# Mutating a minibinder against a Vibrio DUF2147 protein

A phenylalanine sits on the face of a β-sheet in the target, a DUF2147 domain-containing protein from Vibrio, with valines and acidic side chains around it. The 90-residue minibinder discussed here lays two helices across that sheet.

Target sequence: MKIFRTLLCLALSAPSFASIANSDQLVGAWKCSTALPISWLDALSIYSPDGSFTGVASSITETKVHEGNVNFDLFLVGVWSLNGKELTTNISNVEIVPRNLQTKKEIETLKEAVNQPSLLYSVQEVLLLTNDKLRTRSGNGTIDNCVRAISASELRTKSE

Starting binder: MKKLTEEEKERFADRIYTIFRSGRFAERHPDEEKPLLLPQKLLFEELVEDLKEYPGEDVKEFAKEFSPEDSGRFDGLSDLIKKIVIAVFR

Modelled complex:
């Protein structure tokens, strides 16, 4: 006797008229993580309905191994747009704040790095966008993985 | 209920300083909006919820470690610490 199982298929959101529907899905707050060579960069990224973008990020150093590790906060303000799968972010204001002495010694180099045009003007490919998840790829292949922190309606409520 | 370890204190301190610094940045880049006020609120709420998992005496002792002696650099930090403690104990 053969036994087989029928799996229920969940309906995915239709991609038709995608640029407008995808923009609506992007709106909200997202907790994102990016791997760096010696640390992690964790960010709270907010995509507002008016096209404004806000980012608060922190370098996370792996534990007490490196007193000389680069450790900083990064604050970003700018604008965003989504055209098909291309997420464009244009940063107008950036600040990097050192958390330790090693980073303070290197702060001028870091300020130059975060002010490079390739970081201030970013085009990322949206690989996945659902109600709860966002995954993007930058031009250099770096993958950002994000989980939604608040919805568009919650964003509107909490902004007041 | 968890015990608040020294390692956890370091991580909570980092989160508190990030909230504090985001307020400074928002004030310097306002346009007429304060674009970091919402991230600051979200970070604060998450911090408070996480601290509620620890004994109140641990949180009170931790808060006392934020008695910066001066200055314009830390102006407003003691007010933030007070707000955090009030929110945790509500």
């Amino acid at each position: 006797m053969k036994i087989f199982r029928t799996l229920l298929c969940l309906a995915l959101s239709a991609p038709s008229f995608a640029s407008i529907a995808n923009s609506d899905q992007l709106v909200g707050a997202w907790k994102c993580s990016t791997a760096l060579p010696i640390s992690w960069l964790d960010a709270l990224s907010i995509y507002s309905p008016d096209g404004s973008f806000t980012g608060v990020a922190s370098s996370i150093t792996e534990t007490k191994v490196h007193e000389g590790n680069v450790n900083f906060d990064l604050f970003l303000v700018g604008v965003w747009s989504l055209n098909g799968k291309e997420l464009t972010t244009n940063i107008s204001n950036v600040e990097i704040v050192p958390r330790n002495l090693q980073t303070k010694k290197e702060i001028e180099t870091l300020k130059e790095a975060v002010n490079q045009p390739s970081l201030l003007y970013s085009v990322q490919e949206v690989l996945l966008l659902t109600n709860d998840k966002l995954r993007t790829r930058s031009g250099n292949g770096t993958i950002d993985n994000c989980v939604r922190a608040i919805s568009a309606s919650e964003l509107r409520t909490k902004s007041e | 209920m968890k015990k608040l370890t020294e390692e956890e204190k370091e991580r909570f301190a980092d989160r508190i300083y990030t909230i504090f610094r985001s307020g400074r940045f928002a004030e310097r880049h306002p346009d007429e909006e304060k674009p970091l006020l919402l991230p600051q609120k979200l970070l604060f709420e998450e911090l408070v919820e996480d601290l509620k998992e620890y004994p109140g005496e641990d949180v009170k002792e931790f808060a006392k470690e934020f008695s910066p002696e001066d200055s314009g650099r830390f102006d407003g930090l003691s007010d933030l610490i007070k707000k955090i403690v009030i929110a945790v104990f509500r």

The binder's helix 1 covers that phenylalanine, Phe75, while helix 2 lies over the target's Leu44, Ile46 and Val56. All structures and binding effects here are computed, so treat them as plausible guesses rather than measurements.

## E10V

Binder Glu10, in helix 1, has no steady contact with the target. With valine there, engagement likely fades. The mutant cannot be placed reliably on the target, so contacts offer no explanation, though valine is generally a poorer helix former.

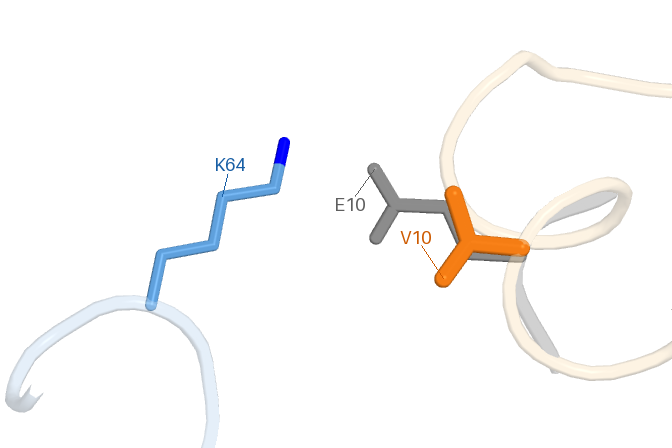
E10V overlaid on the earlier pose near target Lys64, with the old side chain gray, the new one orange and target residues blue. Throughout, dashed lines are the polar contacts of just the one model drawn; the text counts only contacts that most of the models share.

## R21H

Arg21 in binder helix 1 forms a salt bridge with target Asp73 and lies against Phe75 and Val97, close to the like-charged Arg99. Binding after R21H is predicted to be weaker. No dependable complex emerges; histidine, shorter and mostly neutral, probably cannot keep the salt bridge.

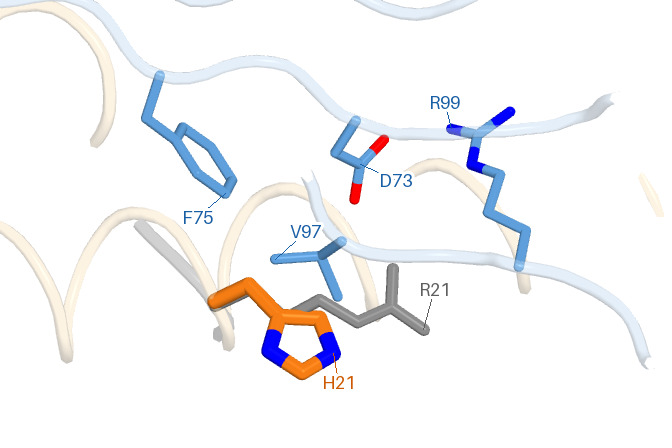
R21H overlaid on the earlier pose, with target Asp73, Phe75, Val97 and Arg99.

## T18R and L38S

Binder Thr18 hydrogen-bonds to target Asp73, while Leu38 in helix 2 nestles against target Ile46, Leu155 and Lys158. In this binder, the pair reduces predicted binding, and the bound arrangement becomes uncertain. Arginine may crowd its site and serine gives up nonpolar surface, but their effects cannot be separated.

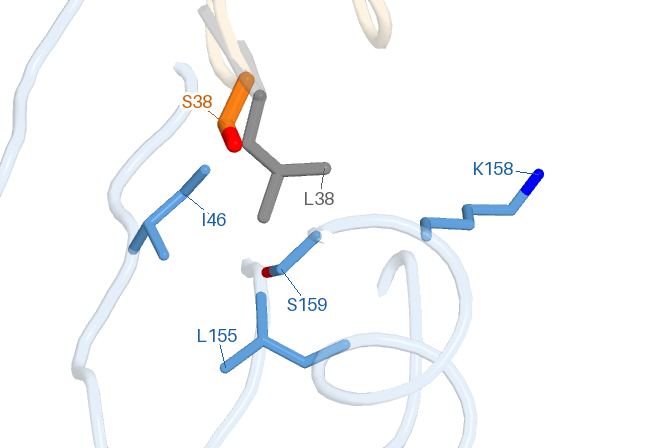
L38S overlaid on the earlier pose, with target Ile46, Leu155 and Lys158.

## L43N

Leu43 in binder helix 2 rests on target Leu44. The mutant's computed affinity decreases. Its placement is unclear, but a polar amide is presumably a poor partner for a leucine side chain.

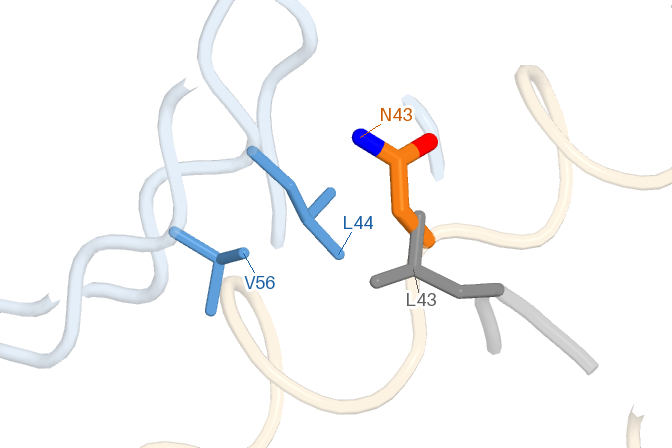
L43N overlaid on the earlier pose, with target Leu44 and Val56.

## F25M

Phe25 in binder helix 1 spreads across target Phe75, Val77, Asn93 and Glu95. The methionine mutant likely engages the target less well. There is no trustworthy complex to inspect; a flexible chain may cover this patch less effectively than a flat ring.

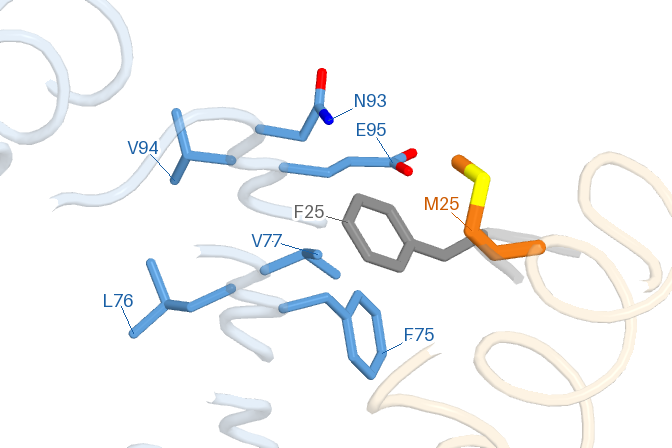
F25M overlaid on the earlier pose, with target Phe75, Val77, Asn93 and Glu95.

## H29N

Binder His29, in the loop between the two helices, hydrogen-bonds to target Asn93. Binding after H29N is expected to be weaker, with no clear docking position. Asparagine also makes hydrogen bonds, so histidine's reach or shape may be what matters.

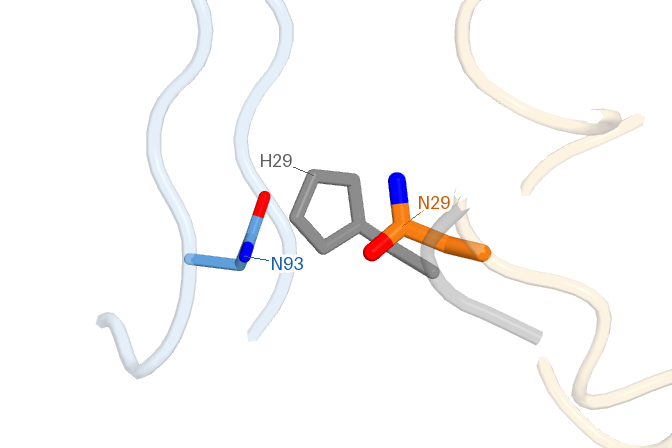
H29N beside target Asn93.

## E46Q

Glu46 in binder helix 2 forms a salt bridge with target Lys31. Here E46Q reduces modelled binding. The new contacts are unresolved, but glutamine keeps the size and drops the charge, which suggests the charge is useful.

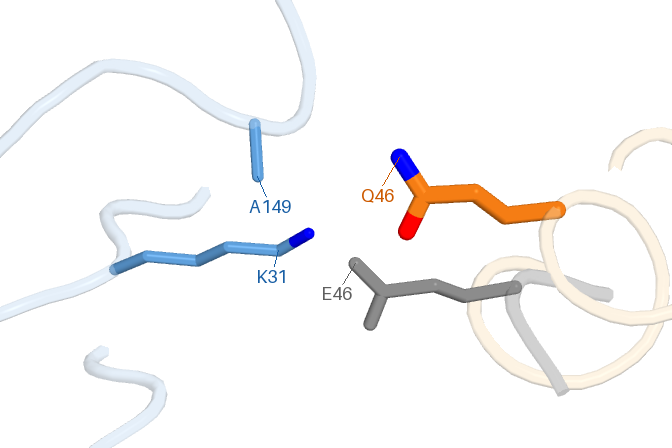
E46Q with target Lys31 and Ala149.

## F25K

This mutant puts lysine in place of binder Phe25, whose ring touches target Phe75, Val77 and Glu95. Predicted affinity falls, and no convincing complex forms. Lysine could in principle pair with Glu95, but that apparently does not make up for the ring.

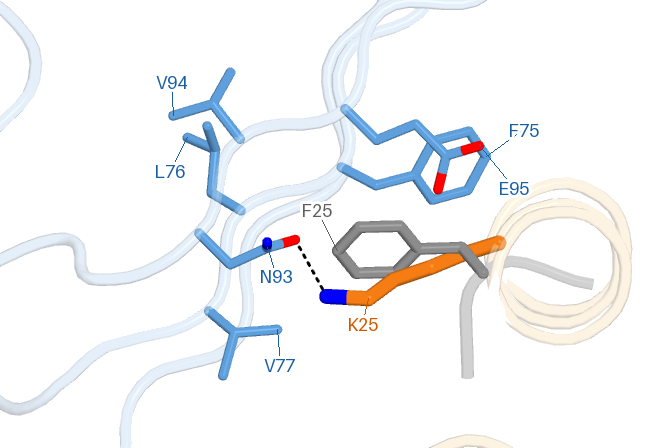
F25K with target Phe75, Val77, Asn93 and Glu95.

## R21Y

Tyrosine replaces binder Arg21, the partner of target Asp73 and neighbor of Phe75. Engagement likely weakens, and the binder's position is again uncertain. Like histidine, tyrosine offers a ring but no firm positive charge, pointing to a need for the salt bridge.

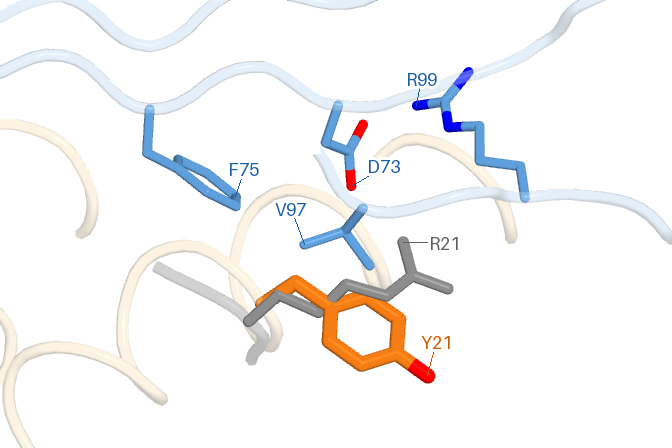
R21Y overlaid on the earlier pose, with target Asp73, Phe75, Val97 and Arg99.

## D14E and F25I

In binder helix 1, Asp14 pairs with target Arg99, and Phe25 covers the patch around target Phe75. Binding after both mutations is predicted to be weaker, without a reliable structure. Losing the ring would fit the other Phe25 mutants, although the longer acid could also contribute.

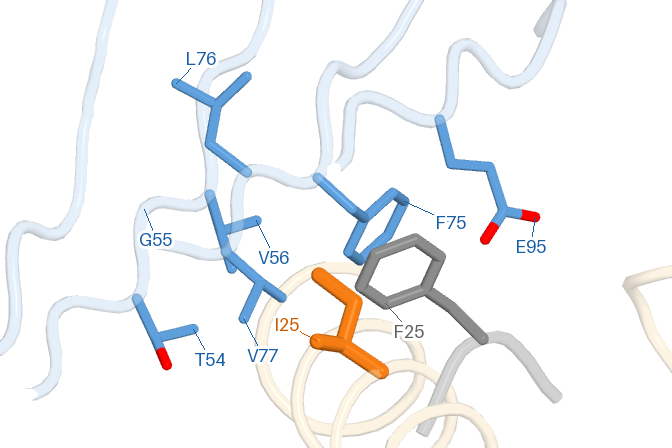
F25I with target Val56, Phe75, Val77 and Glu95.

## L38F

Binder Leu38 sits among target Ile46, Leu155 and Lys158, where a strand meets a helix. Phenylalanine here reduces computed binding. Its contacts cannot be read with confidence, but the site may need leucine's shape as well as its hydrophobicity.

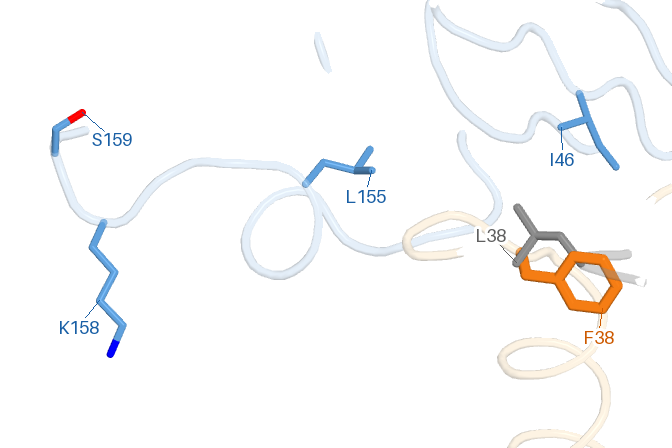
L38F with target Ile46, Leu155 and Lys158.

## L42I

The starting binder is still the best design so far, and its Leu42, in helix 2, touches target Leu44, Ile150 and Lys158. The L42I mutant's predicted affinity increases, so the mutation is carried forward.

Ile42 keeps target Leu44 and Ile150 and trades Lys158 for Ile46, while binder Ser22 loses contact with target Pha75's ring region. Branching nearer the backbone may fit the aliphatic cluster more snugly.

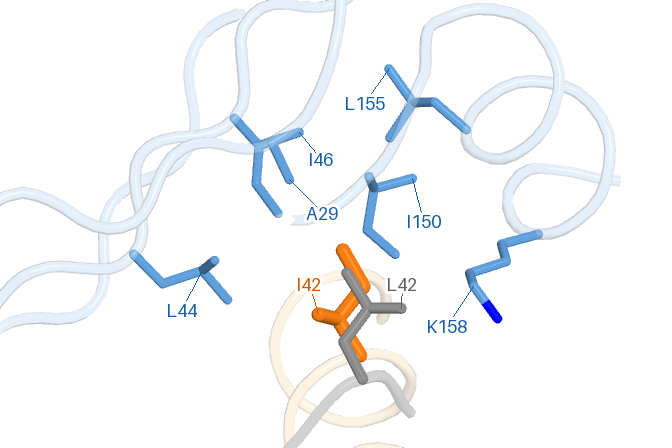
L42I with target Leu44, Ile46, Ile150 and Lys158.

## F25N and I42L

Binder Phe25, now against target Phe75 and Glu95, becomes asparagine, and Ile42, on target Leu44, Ile46 and Ile150, reverts to leucine. Engagement likely fades sharply, leaving no credible complex. Removing the ring and undoing the previous gain probably both cost something. The L42I design stays.

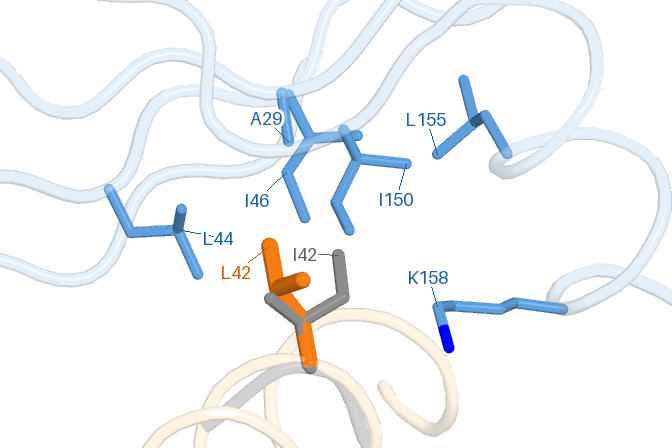
I42L overlaid on the earlier pose, with target Leu44, Ile46 and Ile150.

## P35R

Pro35, early in binder helix 2, only grazes target Thr54. Binding after P35R is predicted to be far stronger, making this the best design so far.

Arg35 hydrogen-bonds to target Ser52 and lies against both Ser52 and Thr54. The likely reason is reach: a long side chain tipped with hydrogen-bond donors can use a hydroxyl-rich surface that proline cannot.

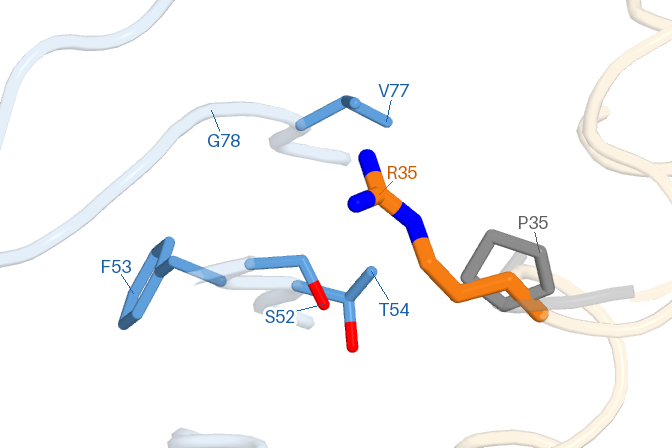
P35R with target Ser52, Phe53 and Thr54.

## D14G and E32Y

In the best design so far, Asp14 has no steady target contact, and the loop residue Glu32 just brushes target Val77. Together, these mutations greatly reduce predicted binding, and the mutant is dropped.

Tyr32 settles against Val77, Gly14 scarcely meets target Arg99, and binder Leu36 loses contact with target Thr54. Glycine may destabilize helix 1, though neither mutation is tested alone.

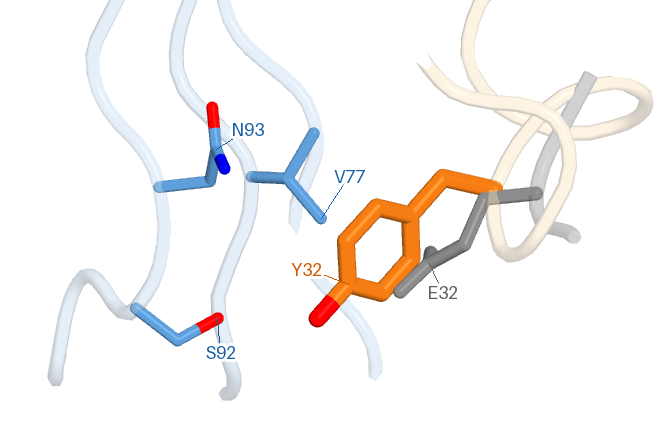
E32Y with target Val77, Ser92 and Asn93.

## E8D and R15D

Neither Glu8 nor Arg15, both in binder helix 1, touches the target consistently. Computed affinity drops steeply, and the mutant finds no dependable placement. Contacts do not explain this; aspartate's low helix propensity or the added negative charge might.

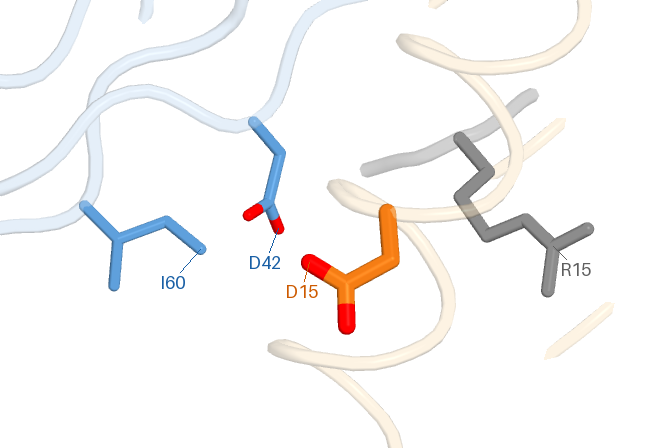
R15D overlaid on the earlier pose, with target Asp42 and Ile60.

## E32Y and P39N

Binder Glu32 lightly touches target Val77, and Pro39 in helix 2 sits on target Ile46 and Val56. This mutant's engagement likely intensifies, and both mutations are kept.

Tyr32 now covers target Ser52, Thr54, Val77 and Gly78, and hydrogen-bonds to the Gly78 backbone. Asn39 retains proline's contacts and adds hydrogen bonds to target Thr54 and the Leu44 backbone. Elsewhere, binder His29 regains its hydrogen bond to target Asn93, and binder Glu46 leans on target Lys31. Against that, binder Ile42 loses target Ile46, and binder Lys41 nears the like-charged target Lys158.

The new hydrogen bonds plausibly outweigh those costs. Since E32Y also appears in a much poorer mutant, the credit belongs to the pair.

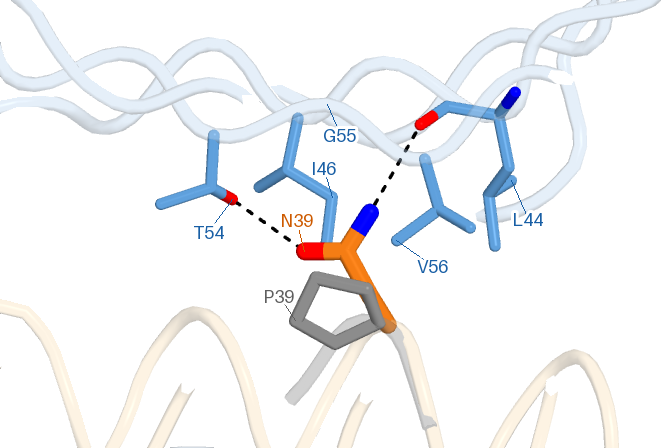
P39N with target Leu44, Ile46, Thr54 and Val56.

## The final design

The best design overall carries E32Y, P35R, P39N and L42I, and is predicted to bind far better than the start. In its final model, Arg35 hydrogen-bonds to target Ser48 and pairs with Asp50, so its exact partners vary between predictions.

Final sequence: MKKLTEEEKERFADRIYTIFRSGRFAERHPDYEKRLLLNQKILFEELVEDLKEYPGEDVKEFAKEFSPEDSGRFDGLSDLIKKIVIAVFR

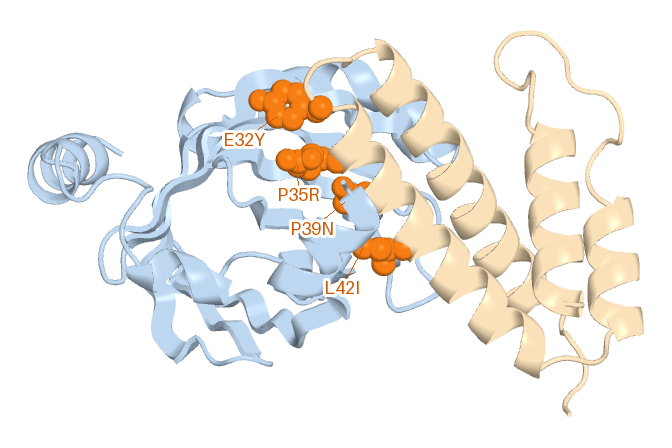
The whole final complex, with the target pale blue, the binder pale orange and the changed side chains as orange spheres.

## What this target wants

The predictions favor two well-fitted nonpolar patches. Target Phe75 and Val77 suit phenylalanine at binder position 25. The surface around target Leu44, Ile46 and Ile150 suits aliphatic residues of particular shapes: leucine at 38 and 43, and isoleucine at 42.

Between those patches, they favor side chains that both pack and hydrogen-bond near target Thr54: arginine at 35, and tyrosine at 32 together with asparagine at 39. Around the rim, they favor keeping binder Arg21, His29 and Glu46 opposite target Asp73, Asn93 and Lys31, respectively.

They disfavor removing the ring at 25, neutralizing those salt bridges, enlarging Leu38 or making Leu43 polar. Mutants that put valine, glycine or aspartate into helix 1 also fare worse, so poor helix formers look risky there even without a direct target contact.